# Mutating a nanobody against a putative adenine methyltransferase

The target is a putative adenine methyltransferase from *Rhodoferax antarcticus*, or possibly one domain of it.

Target sequence: MQASESPSSTSTQNQPAALVNQAPEAIKKAALSTTRRHAECIATAAKRLSDLREAWLNPPEWTHRVPEVVPLGMTTSPYPDRIEPRPGIREADFKALQKRTLTNLYNLRPAWLTMAHQQLDLAVANAYGWADYSPAMPDDEVLKRLLAMNLAHSVTISGQLEPQKP

Starting nanobody, numbered sequentially along the chain: QVQLQESGGGLVQAGGSLRLSCAASGNTYSLKFMGWYRQAPGKEREFVAAIDGDDNTMYADSVKGRFTISRDNAKNTVYLQMNSLKPEDTAVYYCASNFEYYWGQGTQVTVSS

Backbone model:
Amino acid sequence: MQASESPSSTSTQNQPAALVNQAPEAIKKAALSTTRRHAECIATAAKRLSDLREAWLNPPEWTHRVPEVVPLGMTTSPYPDRIEPRPGIREADFKALQKRTLTNLYNLRPAWLTMAHQQLDLAVANAYGWADYSPAMPDDEVLKRLLAMNLAHSVTISGQLEPQKP
Amino acid sequence: QVQLQESGGGLVQAGGSLRLSCAASGNTYSLKFMGWYRQAPGKEREFVAAIDGDDNTMYADSVKGRFTISRDNAKNTVYLQMNSLKPEDTAVYYCASNFEYYWGQGTQVTVSS
């Protein structure tokens, strides 16, 4: 619903500006609220995926943060902390840590990674209104739908969607 | 540290049912994913089922519709209900926690024809 425009934004010039502004205001507010809720769900799922990947790549049991060098004339480093193996890490854990790379993670595809990606995909599908989406949906069907939506979105609406009037 | 202890394995006839338990102890507040894996003799360990902190679940295709993963947060325990068991389900079943960092010792499941 969005949109509201509604059609939101495809209005004609036949109506007085004040009337047009008041008449669709509840619809615009509802559409913006729904869009914000979907964006928040997507952001939450994306942050969850990112946090889980970081915890796997750099487990706190085996790593610690190390401040970067403070350049001459400064009191703090302008660079982000590095993550390094903990002093005294066991040799077996150090070898395991060396294998914790994004390439190895995505070649392994552990269940927690797949589940976190599925939750993100579900949040995105909900934002697009795909009531029939499931993790079993073939990738080519997902891409087909995304392409169709991109082509339909060729009519640009600054700031928001949709003429369905609600 | 987290310790995981499986139980509930045994010998069962094909078509029968068995329920595995995985009790977690130690610093369990950080556990976000729990899973079951299995390893048959001479084969690589394979994924069976997983459950996350919001009770979303995932299953290997070979067990969908027959196995159900669940958990009881009050007991810090994850369960695997195995129905319609087949001889090819024979394996040592392992419980694993977050990122497969913690593993249990395994419990043997043997399904006879």

All structures and binding outcomes here are computed predictions, not laboratory measurements.

## Trial 1: K32T and F99M

The binder's K32, in CDR1, grazes target L52, while F99, in CDR3, rests against target L52, A55, W56 and W112. For predicted binding, the pair is inconsequential, and the starting design remains the incumbent. T32 has no lasting contact, and M99 keeps A55 and W112. Methionine seems a passable substitute on this hydrophobic patch.

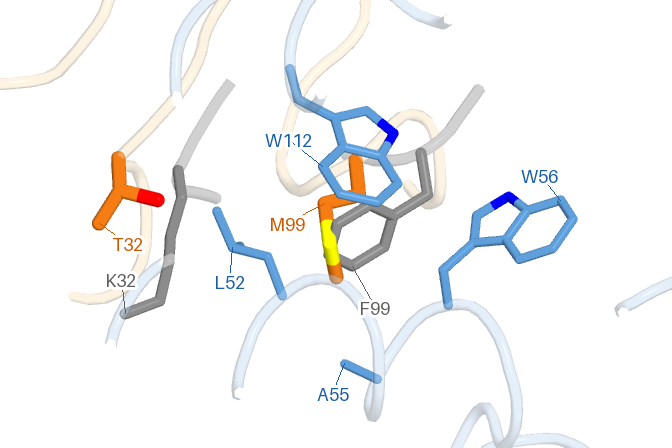
F99M and K32T beside target L52, A55, W56 and W112, with old side chains gray, new ones orange and target residues blue. The close-ups each come from a single predicted structure, whose polar contacts are dashed; the text counts only contacts that most of the models share.

## Trial 2: I51V and E100P

Binder I51 brushes target M115, and E100 brushes target P110 and W112. If I had to sum up the prediction, it'd be far worse. The variant has no reliable placement. Such light contacts explain little, though proline may distort CDR3.

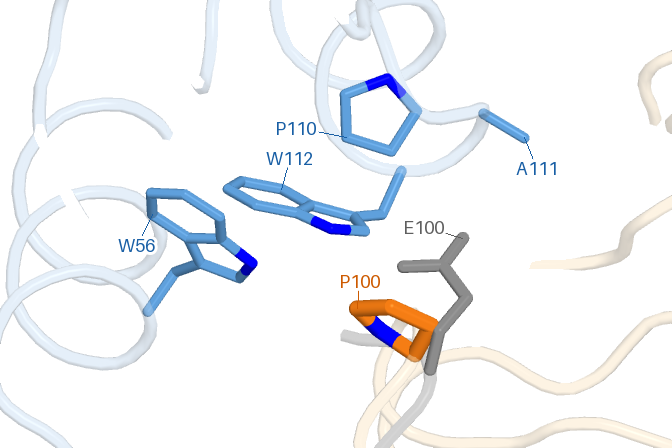
E100P, overlaid on the earlier pose, near target W56, P110, A111 and W112.

## Trial 3: F33M and Y102H

Binder F33 lies against target L52, W112 and M115, while Y102 only skims target E61. As far as predicted binding goes, the pair is detrimental. The pose becomes uncertain. I suspect the loss of F33's broad hydrophobic ring, but neither mutation is isolated.

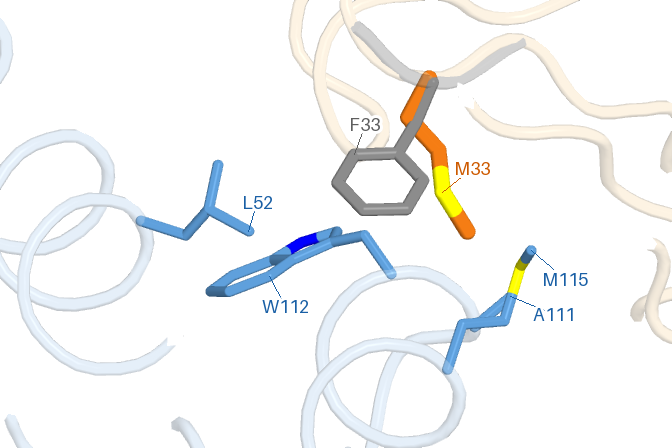
F33M, overlaid on the earlier pose, near target L52, A111, W112 and M115.

## Trial 4: M58V and Y101F

Binder M58, in CDR2, meets target A111, T114 and M115, and Y101 leans on target E61 and W62. With these mutations in place, the target is predicted to be engaged worse than by the incumbent. No dependable pose emerges. Valine's shorter reach or the missing tyrosine hydroxyl could be responsible.

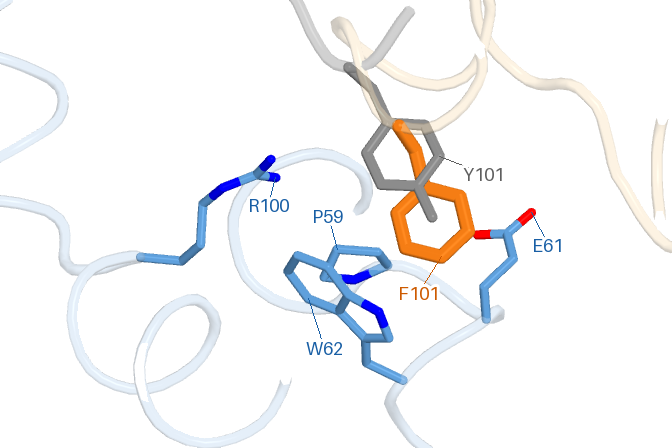
Y101F beside target P59, E61, W62 and R100.

## Trial 5: F99P and E100L

Binder F99 covers the patch around target W56 and W112, with E100 at its edge. For predicted binding, the pair is very harmful. The binder's position is unresolved. Proline removes the aromatic ring and restricts the backbone, a plausible cause, though E100L may contribute.

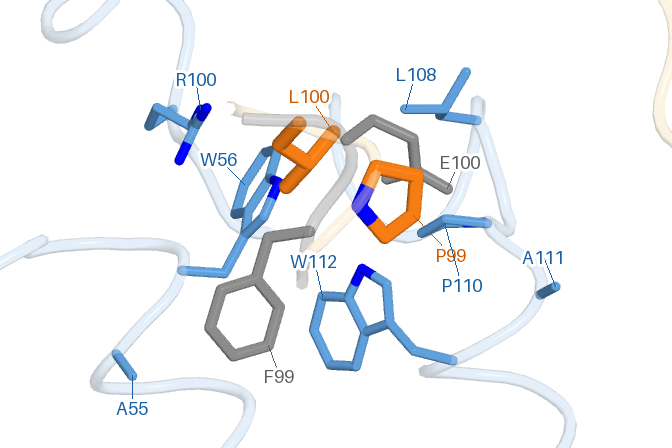
F99P and E100L, overlaid on the earlier pose, near target A55, W56, P110 and W112.

## Trial 6: D52E and F99I

Binder D52, in CDR2, forms a salt bridge with target R48 and touches M115, while F99 occupies the tryptophan patch. In short, the prediction is far worse. There is no trustworthy pose. Glutamate keeps the charge but adds length, and isoleucine branches close to the backbone, so either might fit poorly.

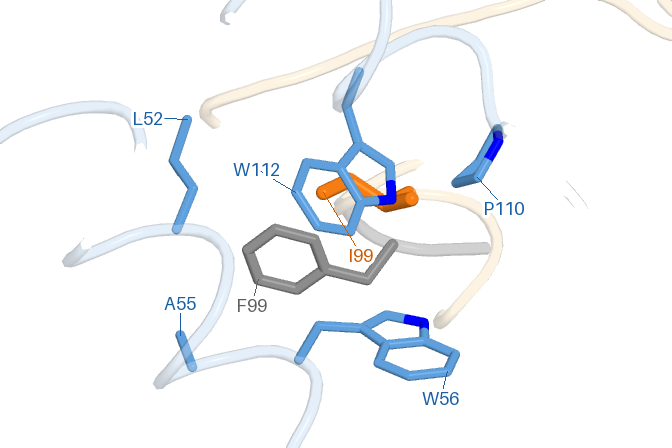
F99I, overlaid on the earlier pose, near target L52, A55, W56 and W112.

## Trial 7: I51A and F99E

Binder I51 makes glancing contact with target M115, and F99 lies against both W56 and W112. As far as modelled binding goes, this is detrimental. The complex is poorly defined. A carboxylate probably suits that nonpolar patch badly, although shrinking I51 could also loosen the nanobody's core.

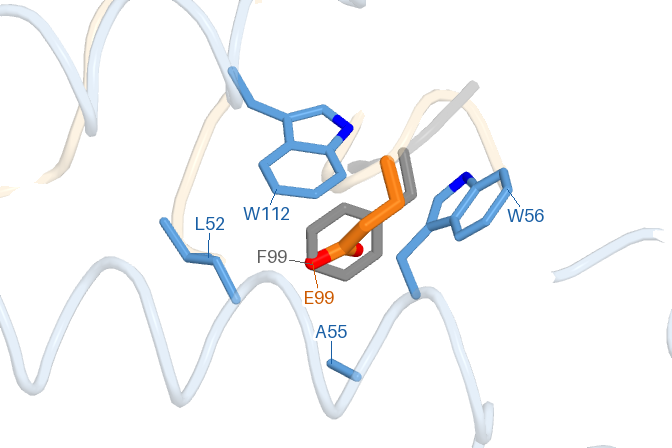
F99E beside target L52, A55, W56 and W112.

## Trial 8: D54E and Y101K

Binder D54 pairs with target R48 in a salt bridge, and Y101 contacts target E61 and W62. With both mutations, predicted engagement is worse than the incumbent's. No convincing pose is found. Lysine might complement E61, but it lacks a ring to lay against W62, and the longer acid at 54 may also cost something.

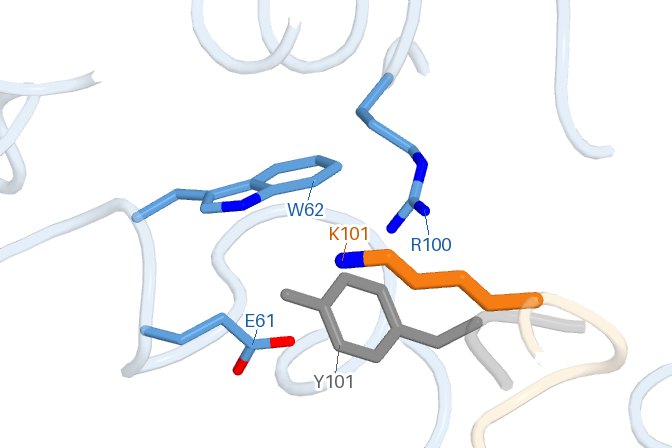
Y101K beside target E61, W62 and R100.

## Trial 9: N56M and F99L

Binder N56, in CDR2, touches target Q119, while F99 sits on the hydrophobic patch. For predicted binding, these mutations are harmful. The placement is again doubtful. Both new side chains are nonpolar, so hydrophobicity alone seems insufficient, but I can't separate their effects.

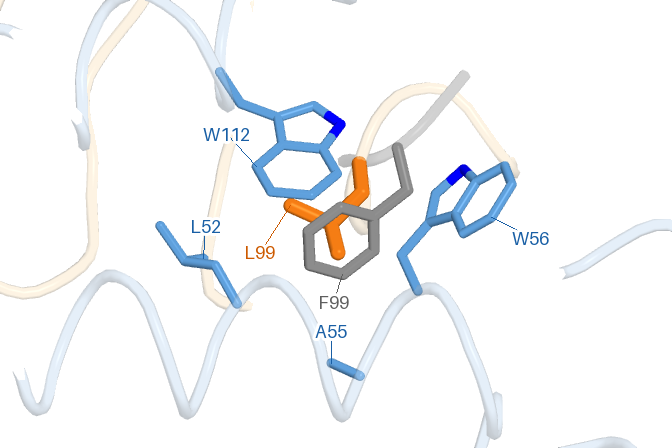
F99L beside target L52, A55, W56 and W112.

## Trial 10: D52P and F99M

Binder D52 contacts target R48 and M115, and F99 contacts target L52, A55, W56 and W112. I'd sum up this prediction as far better, and the variant becomes the incumbent.

The pose shifts. P52 gives up the salt bridge and settles against target L52, while M99 retains the phenylalanine's partners. Binder Y29, S30 and F47 gain target R86, P60 and M115 respectively, while F33 loses M115 and M58 loses T114. Since F99M was part of a neutral pair in trial 1, I suspect a nonpolar residue at 52 favors the new seating, though D52P is not tested alone.

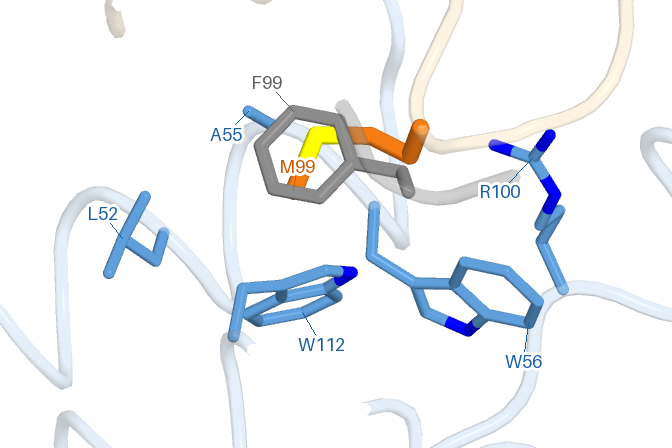
F99M beside target L52, A55, W56, R100 and W112.

## Trial 11: F33G and Y101V

Binder F33 now presses on target L52 and W112, while Y101 touches target W62 and A96 and hydrogen-bonds to D93. As far as predicted binding goes, the pair is strongly detrimental. The pose moves: G33 holds nothing steadily, and V101 meets target P59, E61 and W62 but not D93. Binder Y29, F47 and P52 lose their contacts with R86, M115 and L52 respectively. Removing both rings probably undermines the seating.

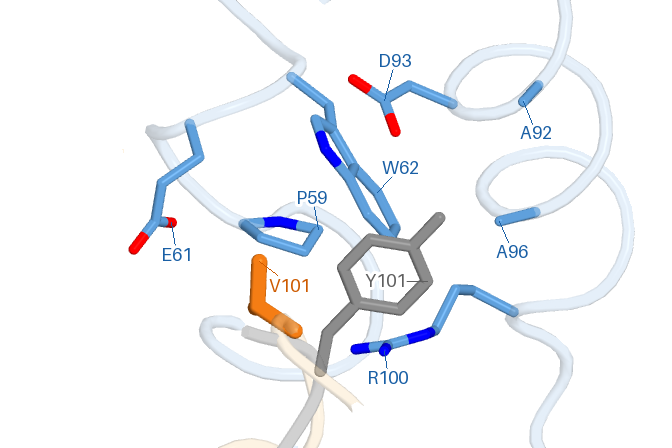
Y101V beside target P59, E61, W62, D93 and A96.

## Trial 12: S97G and Y102N

Binder S97 grazes target E61, and Y102 hydrogen-bonds to target W62 and D93. With these mutations, the target is predicted to be engaged far worse than by the incumbent. No reliable pose remains. Asparagine may be too short to reach tyrosine's partners, and glycine may slacken CDR3.

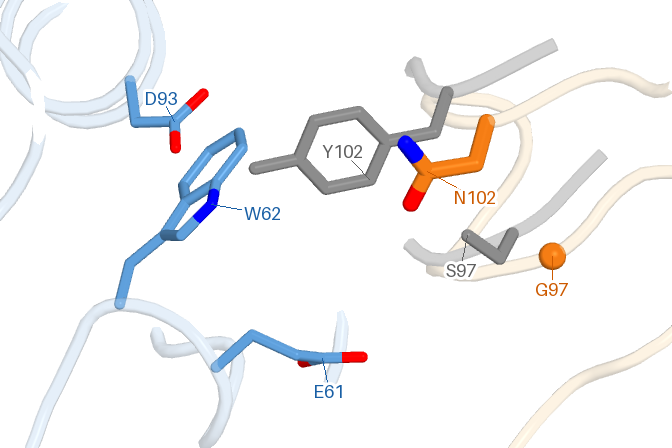
Y102N and S97G beside target E61, W62 and D93.

## Trial 13: P52L and N98L

Binder P52 touches target L52. Binder N98 nestles against target P59, E61 and W62, with backbone hydrogen bonds to E61 and R100 and a side-chain bond to R100. For predicted binding, the pair is very harmful. The complex is unresolved. Leucine cannot replace the amide's hydrogen bonding, which makes N98L my suspect.

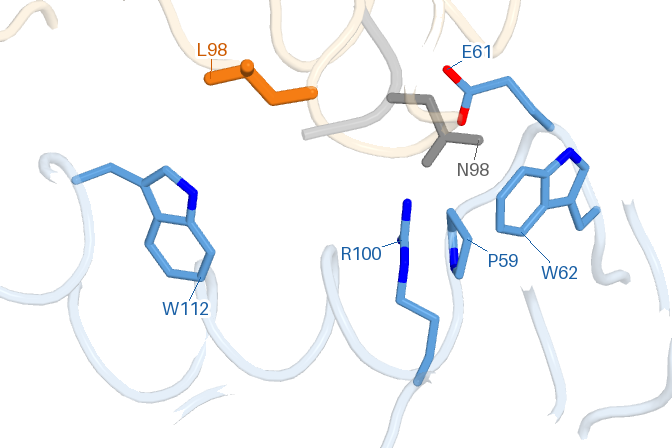
N98L, overlaid on the earlier pose, near target P59, E61, W62 and R100.

## Trial 14: N56Y and M99F

Binder N56 now lies against target R48 and hydrogen-bonds to it, while M99 covers target L52, A55, W56 and W112. In a word, the prediction is better, and this becomes the incumbent.

Y56 trades the hydrogen bonds for packing against both R48 and L52. The restored F99 contacts A55, W56 and W112, and binder K32 gains target A55. More nonpolar surface at 56 and a ring beside the tryptophans could each help, so the credit stays with the pair.

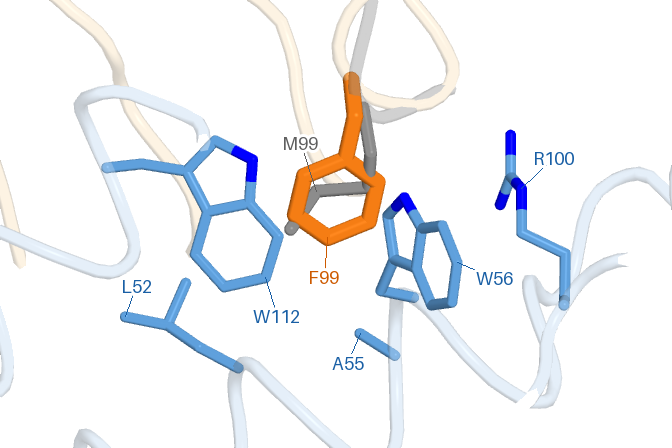
M99F beside target L52, A55, W56, R100 and W112.

## Trial 15: P52L and Y101H

Binder P52 rests on target L52, while Y101 contacts target W62, D93 and A96 and hydrogen-bonds to D93. As far as predicted binding goes, the pair is neutral, so the incumbent stays. The new leucine still meets target L52, and H101 keeps W62 and the bond to D93. Proline itself appears dispensable, strengthening the case against N98L in trial 13, and a polar ring seems sufficient at 101.

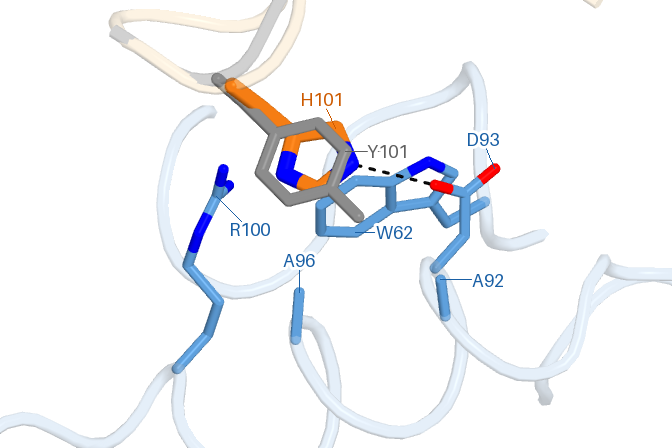
Y101H beside target W62, D93, A96 and R100.

## Trial 16: Y29R and Y56M

Binder Y29 leans on target R86, and Y56 on target R48 and L52. With these mutations, predicted engagement about matches the incumbent's, which is retained. R29 has no stable partner, but binder S30 gains a hydrogen bond to target R86, and K32 a backbone bond to target E61, perhaps compensating. M56 keeps tyrosine's partners, suggesting that this pose needs no ring there.

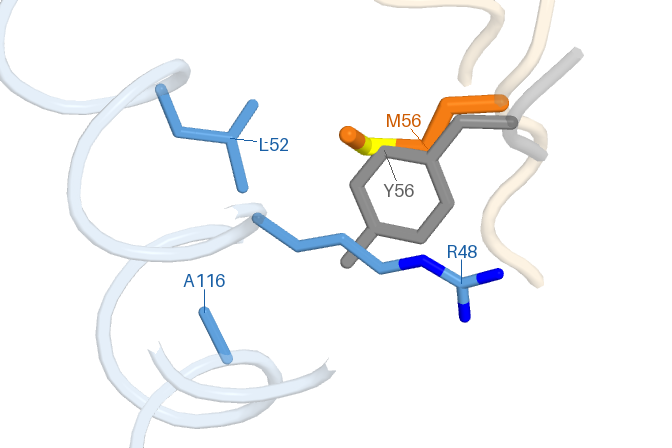
Y56M beside target R48, L52 and A116.

## Trial 17: M58V and Y102F

Binder M58 spans target L52, W112 and M115, and Y102 hydrogen-bonds to target W62 and D93. For predicted binding, the pair is very harmful. V58 reaches only M115, while F102, lacking the hydroxyl, loses its hydrogen bonds and merely brushes E61 and W62. Either loss could account for the drop.

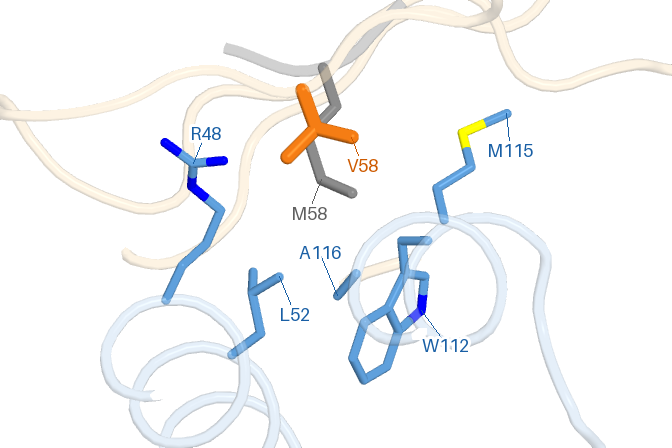
M58V beside target R48, L52, W112 and M115.

## Trial 18: D55E and Y56F

Binder D55 skims target R48, and Y56 lies against R48 and L52. My one-word summary of the prediction is neutral, and the incumbent stands. E55 has no lasting contact, while F56 keeps both partners, so the hydroxyl looks unnecessary. Binder K32 swaps its contact with target A55 for a backbone bond to E61, and Q1 loses its hydrogen bond to target R90.

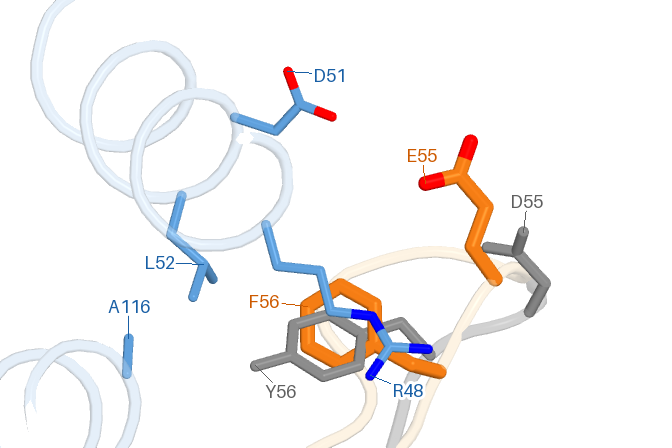
Y56F and D55E beside target R48, D51, L52 and A116.

## What the target wants

The best design comes from trial 14. It differs from the start by D52P and N56Y, is predicted to bind far better, and has a confidently modelled interface.

Final sequence: QVQLQESGGGLVQAGGSLRLSCAASGNTYSLKFMGWYRQAPGKEREFVAAIPGDDYTMYADSVKGRFTISRDNAKNTVYLQMNSLKPEDTAVYYCASNFEYYWGQGTQVTVSS

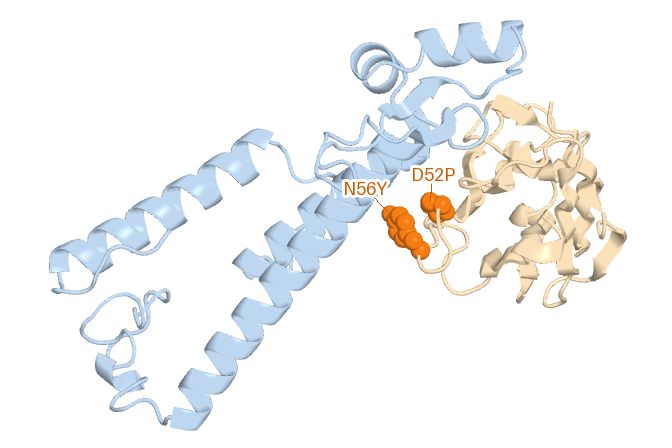
The final complex, with the target pale blue, the binder pale orange and side chains that differ from the start as orange spheres.

Because mutations came in pairs, individual preferences are inferences. The predictions favor nonpolar cover for the target's helical surface around L52, A55, W56, W112 and M115. Binder F33, F47, M58 and F99 supply it, with methionine also tolerated at 99. Binder position 52 accepts proline or leucine. In the final pose, position 56 accepts tyrosine, phenylalanine or methionine against target R48 and L52.

Around target W62, D93 and R100, the predictions favor binder side chains that can hydrogen-bond: asparagine at 98, tyrosine or histidine at 101, and tyrosine at 102. Positions 29 and 55 look more forgiving.

The predictions argue against shrinking binder F33 or M58, stripping the polar groups from 98, 101 or 102, putting proline at 99 or 100, or placing an acid or branched aliphatic residue at 99. The starting salt bridge from D52 need not be preserved, since the best predicted design does without it.